Researcher: The target is acyl carrier protein: MTEQQILDKVQSIVSEQLGVERSQISPNASFTHDLGADSLDNVELVMAMEEEFDLEIPDSAAEQITTIQQAVDYILQHKKSLSQNNLSQNN

The starting minibinder is: SAARELLKAAVRRALEGSPIRDLLLDYLDEHEDEIEYIEEETEGASPRESASRYMRFIQDGAERITGEPLSFATLRSLFLAYRELNQ

Modeller: All structures and binding effects here are computed predictions, not measurements.

Researcher: The first step is R56K+F72N+R76L. Binder R56 touches target D38 and L40, and F72 covers target V43, V46, D59 and A62. Binder R76 salt-bridges target E50 and D59, hydrogen-bonds I57's backbone, and touches V43 and M47. How well does this variant bind?

Modeller: Far less well, by prediction. No reliable pose emerges, perhaps because helix 4 loses both an aromatic ring and a positive charge.

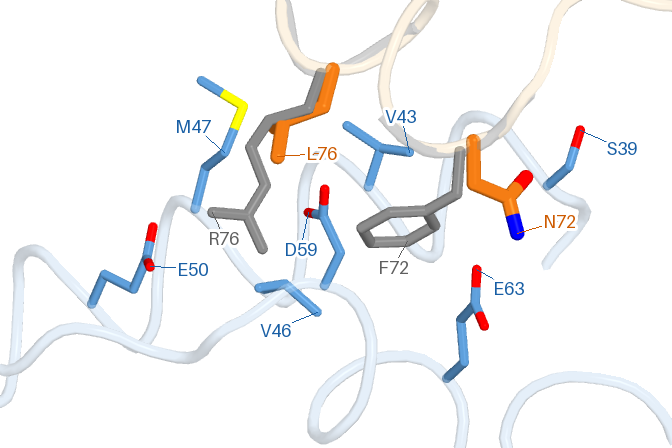
R76L and F72N overlaid on the earlier pose, old side chains gray and new orange, with target residues including V43, E50 and D59 in blue. These views use one predicted model apiece and draw its polar contacts as dashes; some don't hold up in repeat predictions, and the text doesn't count them.

Researcher: F72T+A73R+R83Y changes that ring, plus A73, which grazes target D59, and R83, which pairs with target E51. Tighter, looser or the same?

Modeller: Predicted looser. T72 retains only target V43, R73 finds no steady partner, and Y83 hydrogen-bonds target E44. Binder R76 also loses its bonds to target I57 and D59, so the ring may help position it.

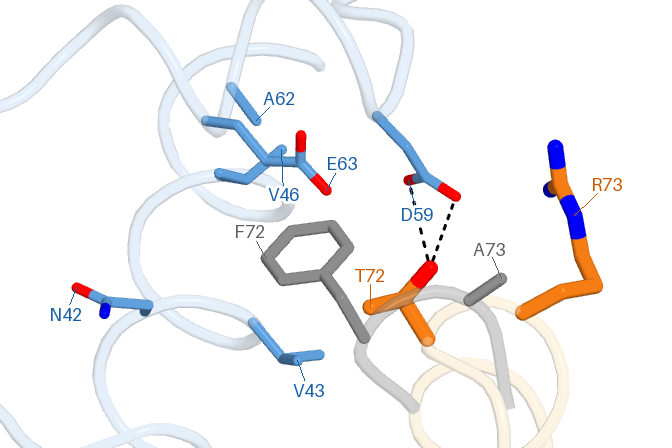
F72T and A73R near target V43, V46 and D59.

Researcher: L75W+R76L+R83F replaces L75, which rests on target L40 and V43, and both salt-bridging arginines of helix 4. What affinity change is expected?

Modeller: A large decrease, with no dependable pose. Lost charge pairing or crowding by tryptophan could be responsible.

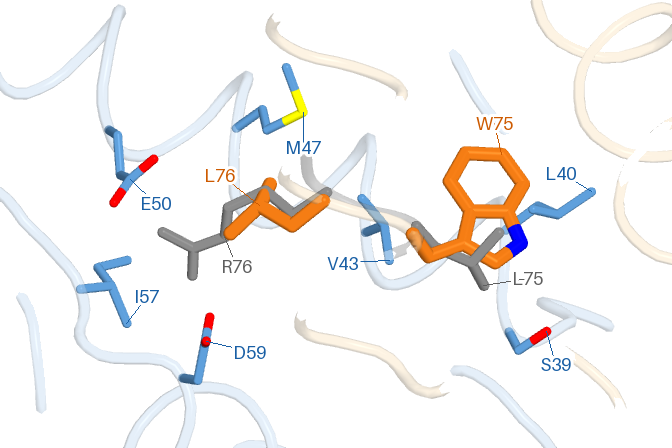
R76L and L75W overlaid on the earlier pose, near target L40, V43 and E50.

Researcher: M55F+A73H+R76V alters M55, lying against target L40, and both residues beside target D59. Does it hold on as well?

Modeller: No, it is predicted to hold far less well and cannot be placed reliably. Valine cannot replace arginine's salt bridges, a plausible but unisolated cause.

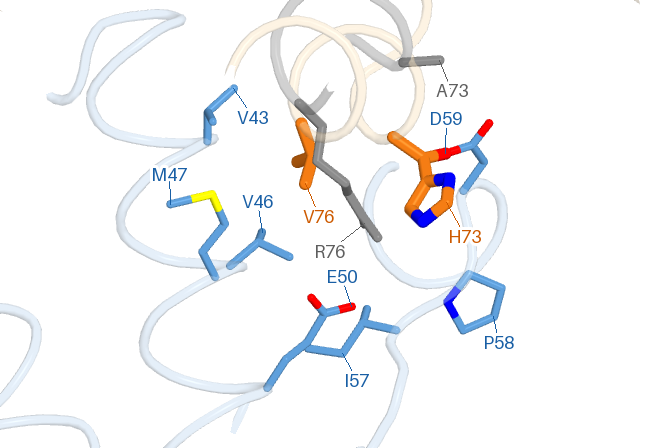
R76V and A73H near target E50, I57 and D59.

Researcher: Binder F79 lies across target L40, E44 and M47. True or false: F79P costs binding.

Modeller: True, the predicted loss is large, leaving no trustworthy pose. Proline lacks a backbone amide hydrogen and probably disrupts helix 4.

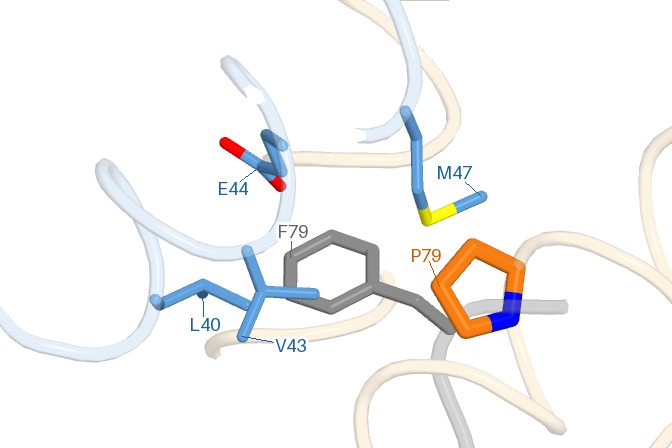
F79P beside target L40, E44 and M47.

Researcher: M55I+L75F+F79N changes residues surrounding target L40. Is binding unaffected?

Modeller: No, modelled binding drops. I55 still touches target L40, but F75 keeps only target V43, and N79 only target M47, which binder R76 loses. Thinner hydrophobic cover may explain it.

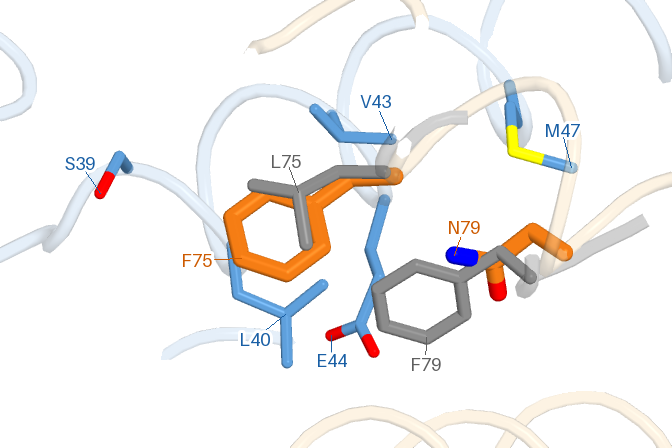
F79N and L75F near target L40, V43 and M47.

Researcher: S52H+F79A replaces S52, which hydrogen-bonds target E44, and removes the ring over target L40, E44 and M47. How well does it bind?

Modeller: Better, by prediction, so it replaces the start as the current lead. H52 keeps the hydrogen bond and leans on target L40 and E44, while A79 touches target M47. Histidine may cover surface the phenylalanine vacates, though neither mutation is tested alone.

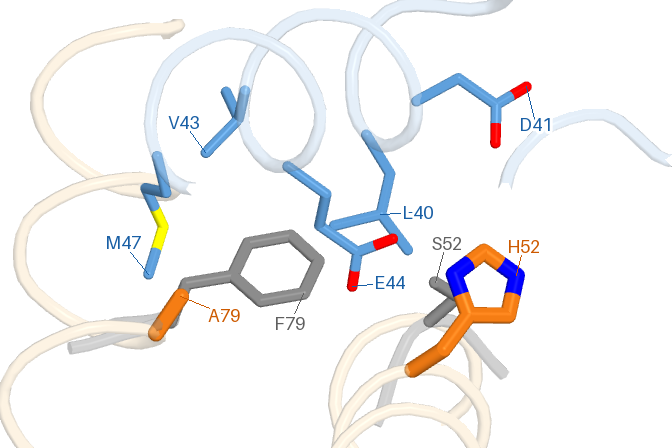
S52H and F79A near target L40, E44 and M47.

Researcher: L75M+R76E changes the leucine on target L40 and V43 and the arginine bridging target E50 and D59. Your verdict?

Modeller: Predicted far looser. M75 only brushes its partners, and E76 puts negative charge beside those target carboxylates, probably turning attraction into repulsion.

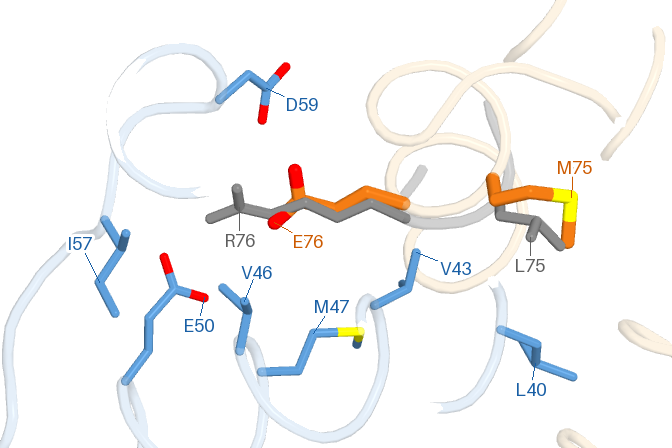
R76E and L75M near target L40, E50 and D59.

Researcher: F72L+L75I+A79S alters two residues on target V43 and the alanine on target M47. What is the expected affinity change?

Modeller: A large decrease. With no credible pose, contacts cannot explain it, though this hydrophobic patch may be sensitive to side-chain shape.

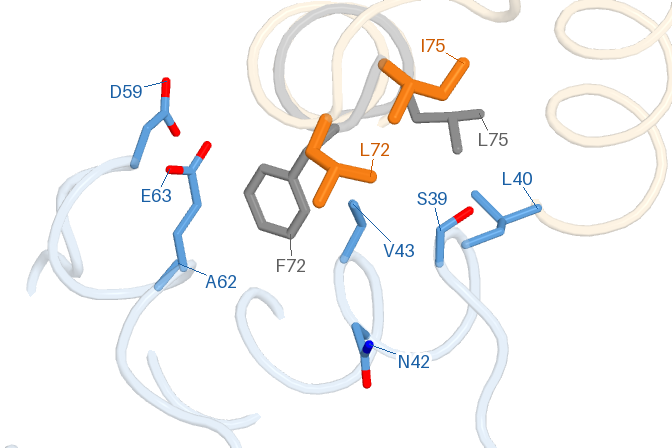
F72L and L75I near target L40, V43 and A62.

Researcher: R76V+R83K replaces the arginines paired with target E50, D59 and E51. Does it hold on as well?

Modeller: No, predicted binding is far weaker, and the pose is uncertain. Lysine preserves charge, so I suspect the valine more.

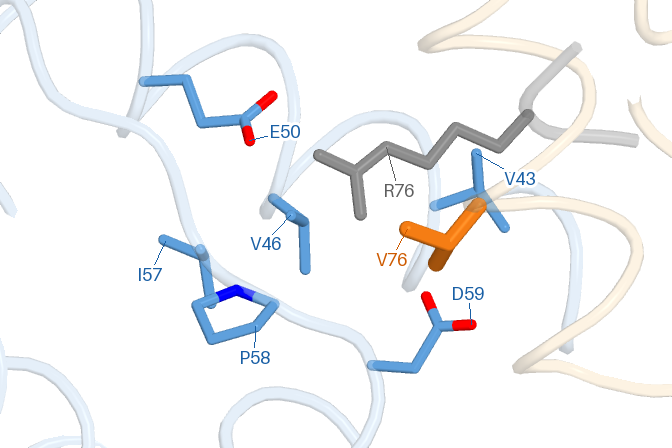
R76V near target E50, I57 and D59.

Researcher: Binder H52 contacts target L40 and E44, and L80 touches target M47. True or false: H52K+L80W costs binding.

Modeller: True, as modelled. Both keep their packing partners, but K52 trades the hydrogen bond to target E44 for a salt bridge to D41. That trade or tryptophan's bulk may be unfavorable.

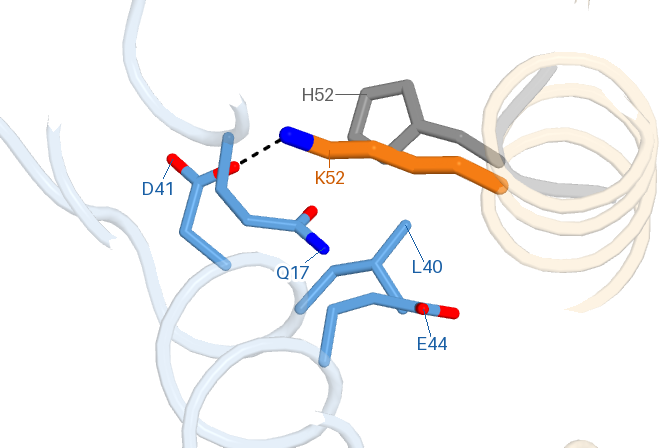
H52K near target L40, D41 and E44.

Researcher: Binder R48 grazes target Q17, A73 grazes target D59, and R83 pairs with target E51. Does R48H+A73Y+R83L leave binding unaffected?

Modeller: No, computed binding falls sharply. H48 hydrogen-bonds target Q17 and Y73 meets target D59, but L83 merely skims target M47. The lost salt bridge may outweigh those peripheral gains.

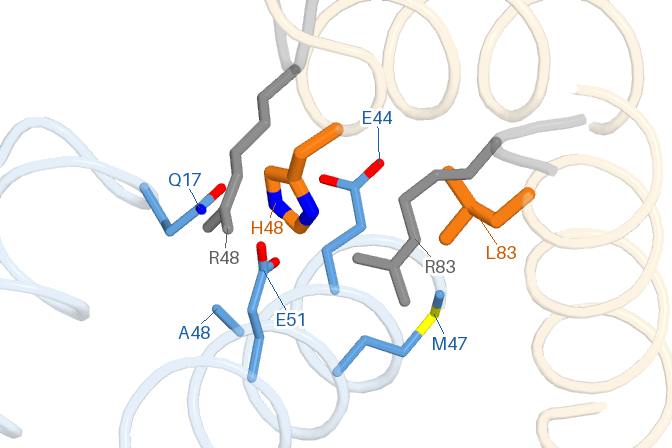
R48H and R83L near target Q17, M47 and E51.

Researcher: R48Q+R56Y+L75I changes the residues at target Q17, at D38 and L40, and at L40 and V43, respectively. How well does it bind?

Modeller: Less well, by prediction. Q48 has no stable partner, Y56 keeps only target L40, and I75 only target V43. Losing the charge pair with target D38 plausibly contributes.

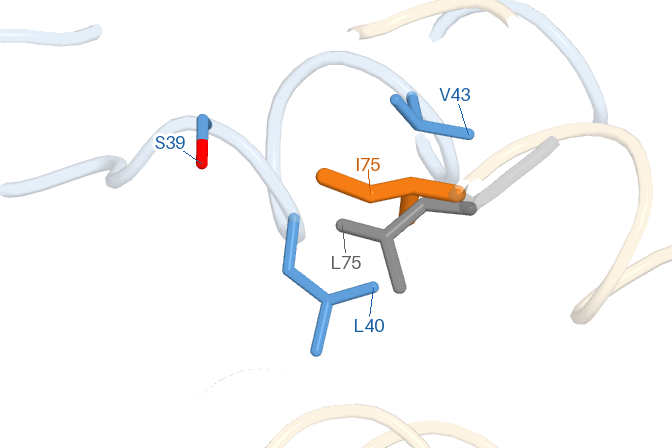
L75I near target S39, L40 and V43.

Researcher: H52I+R76N replaces the histidine bonded to target E44 and the arginine bridging target E50 and D59. Tighter or looser?

Modeller: Predicted looser, in a shifted pose. I52 spreads over target L40, V43, E44 and M47, and N76 hydrogen-bonds target D59. Binder R48 gains a salt bridge to target E44, but R56 loses target D38. The new contacts apparently compensate incompletely.

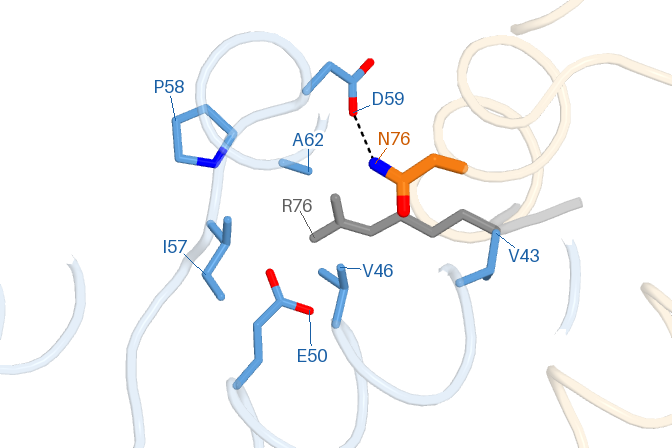
R76N near target E50, I57 and D59.

Researcher: Binder R48 skims target Q17, and binder Q59 hydrogen-bonds target S39. What affinity change is expected for R48W+Q59D?

Modeller: A decrease. W48 settles against target Q17, but the shorter aspartate hardly reaches target S39, and its charge probably suits this acidic surface poorly.

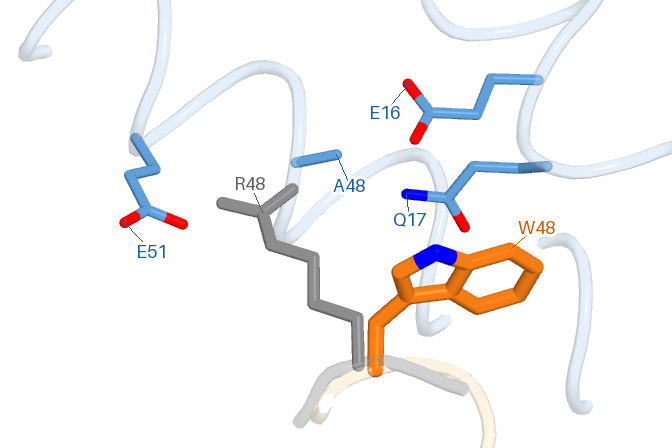
R48W near target E16 and Q17.

Researcher: Binder R56 pairs with target D38 and rests on L40. Does R56K alone hold on as well?

Modeller: Yes, and it is predicted to hold better, becoming the current lead. K56 keeps the same contacts, so they don't explain the gain. The first step's loss now points toward its other mutations.

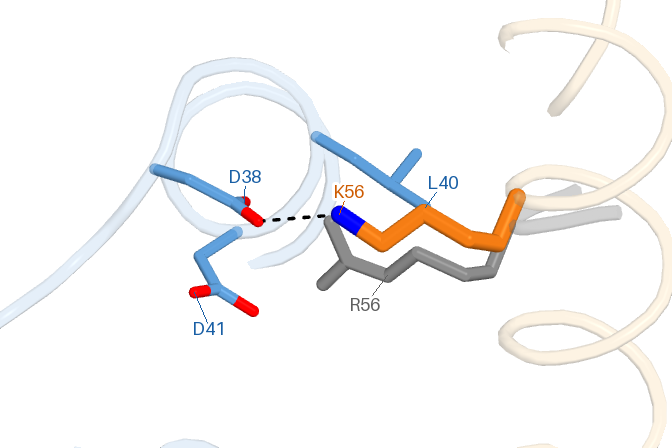
R56K near target D38, L40 and D41.

Researcher: H52Y+K56N+F72H changes the partners of target E44 and D38, and the ring over target V43, V46 and their neighbors. True or false: it costs binding.

Modeller: True, the predicted cost is large. Y52 moves its hydrogen bond to target D41, N56 loses the salt bridge, and H72 keeps only target V43 and A62. Binder R76 again loses its bonds to target I57 and D59, suggesting that phenylalanine supports it.

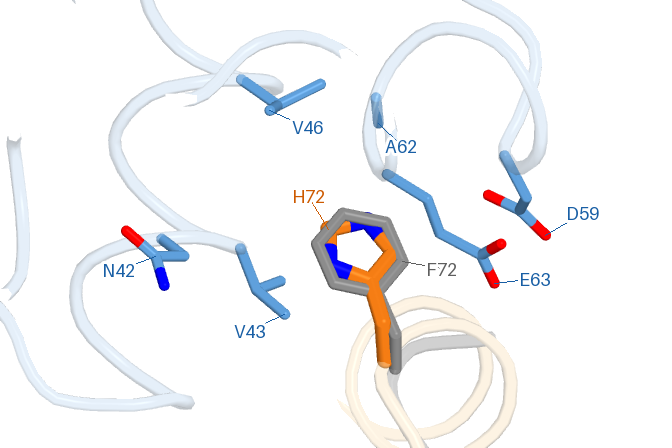
F72H near target V43, V46 and A62.

Researcher: Binder E36 and I58 have no lasting target contacts, while L80 touches target M47. Does E36R+I58V+L80R leave binding unaffected?

Modeller: No, predicted binding rises, making this the current lead. R80 keeps target M47 and adds a salt bridge to E50, although binder F72 loses target D59. That bridge may explain the gain, but R36 and V58, still without steady partners, could help indirectly.

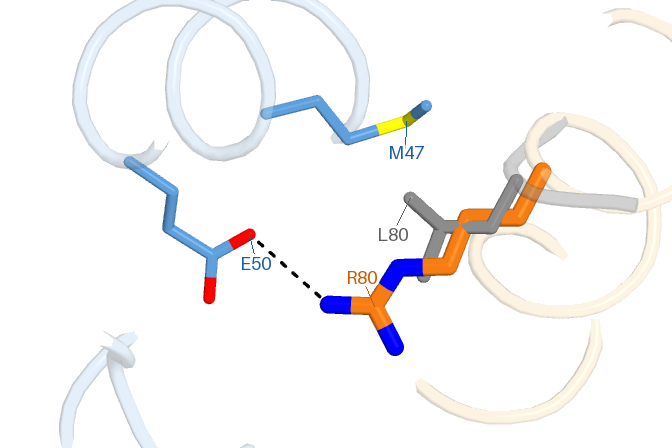
L80R beside target M47 and E50.

Researcher: R48P+H52Y+L75F changes the arginine grazing target E16 and Q17, the histidine bonded to target E44, and the leucine on target L40 and V43. Your verdict?

Modeller: Predicted far looser. P48 lacks a steady contact, Y52 packs without the hydrogen bond, and F75 adds target S39. Binder M55 loses target L40 and K56 loses target D38, so proline or the larger rings may displace helix 3.

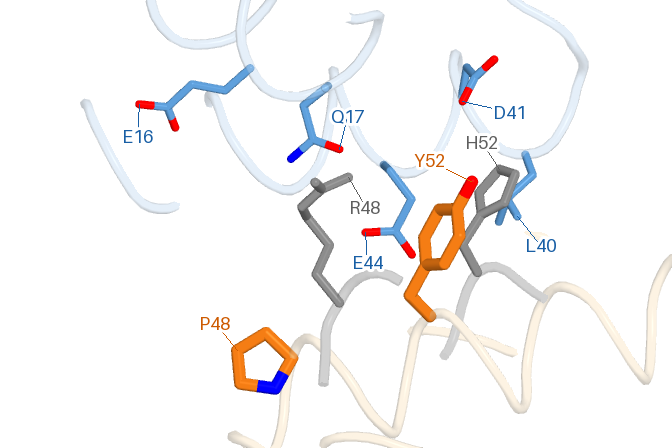
H52Y and R48P near target Q17, L40 and E44.

Researcher: Which design is best overall?

Modeller: The one carrying E36R+S52H+R56K+I58V+F79A+L80R, predicted to bind far better than the start, with a confidently modelled interface: SAARELLKAAVRRALEGSPIRDLLLDYLDEHEDEIRYIEEETEGASPRESAHRYMKFVQDGAERITGEPLSFATLRSLARAYRELNQ

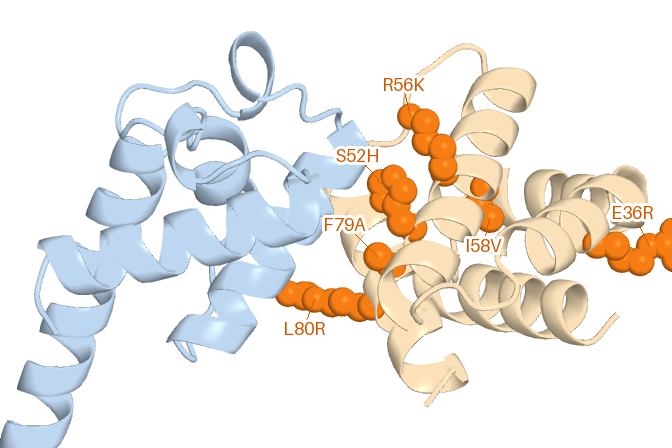
The final complex, target pale blue and binder pale orange, with side chains changed from the start as orange spheres.

Researcher: What does this target want from a binder?

Modeller: The predictions favor hydrophobic packing bordered by positive charge. Binder M55, F72 and L75 cover target L40, V43 and V46. Binder R76 appears central, engaging target E50, D59 and the I57 backbone, while binder K56, R80 and R83 pair with target D38, E50 and E51. Binder H52 and Q59 supply hydrogen bonds to target E44 and S39, and alanine suffices at binder position 79 alongside H52.

They disfavor acidic side chains facing the target's carboxylates, proline within helix 4, and replacing binder F72, L75, R76 or R83, although most of that evidence comes from combined mutations.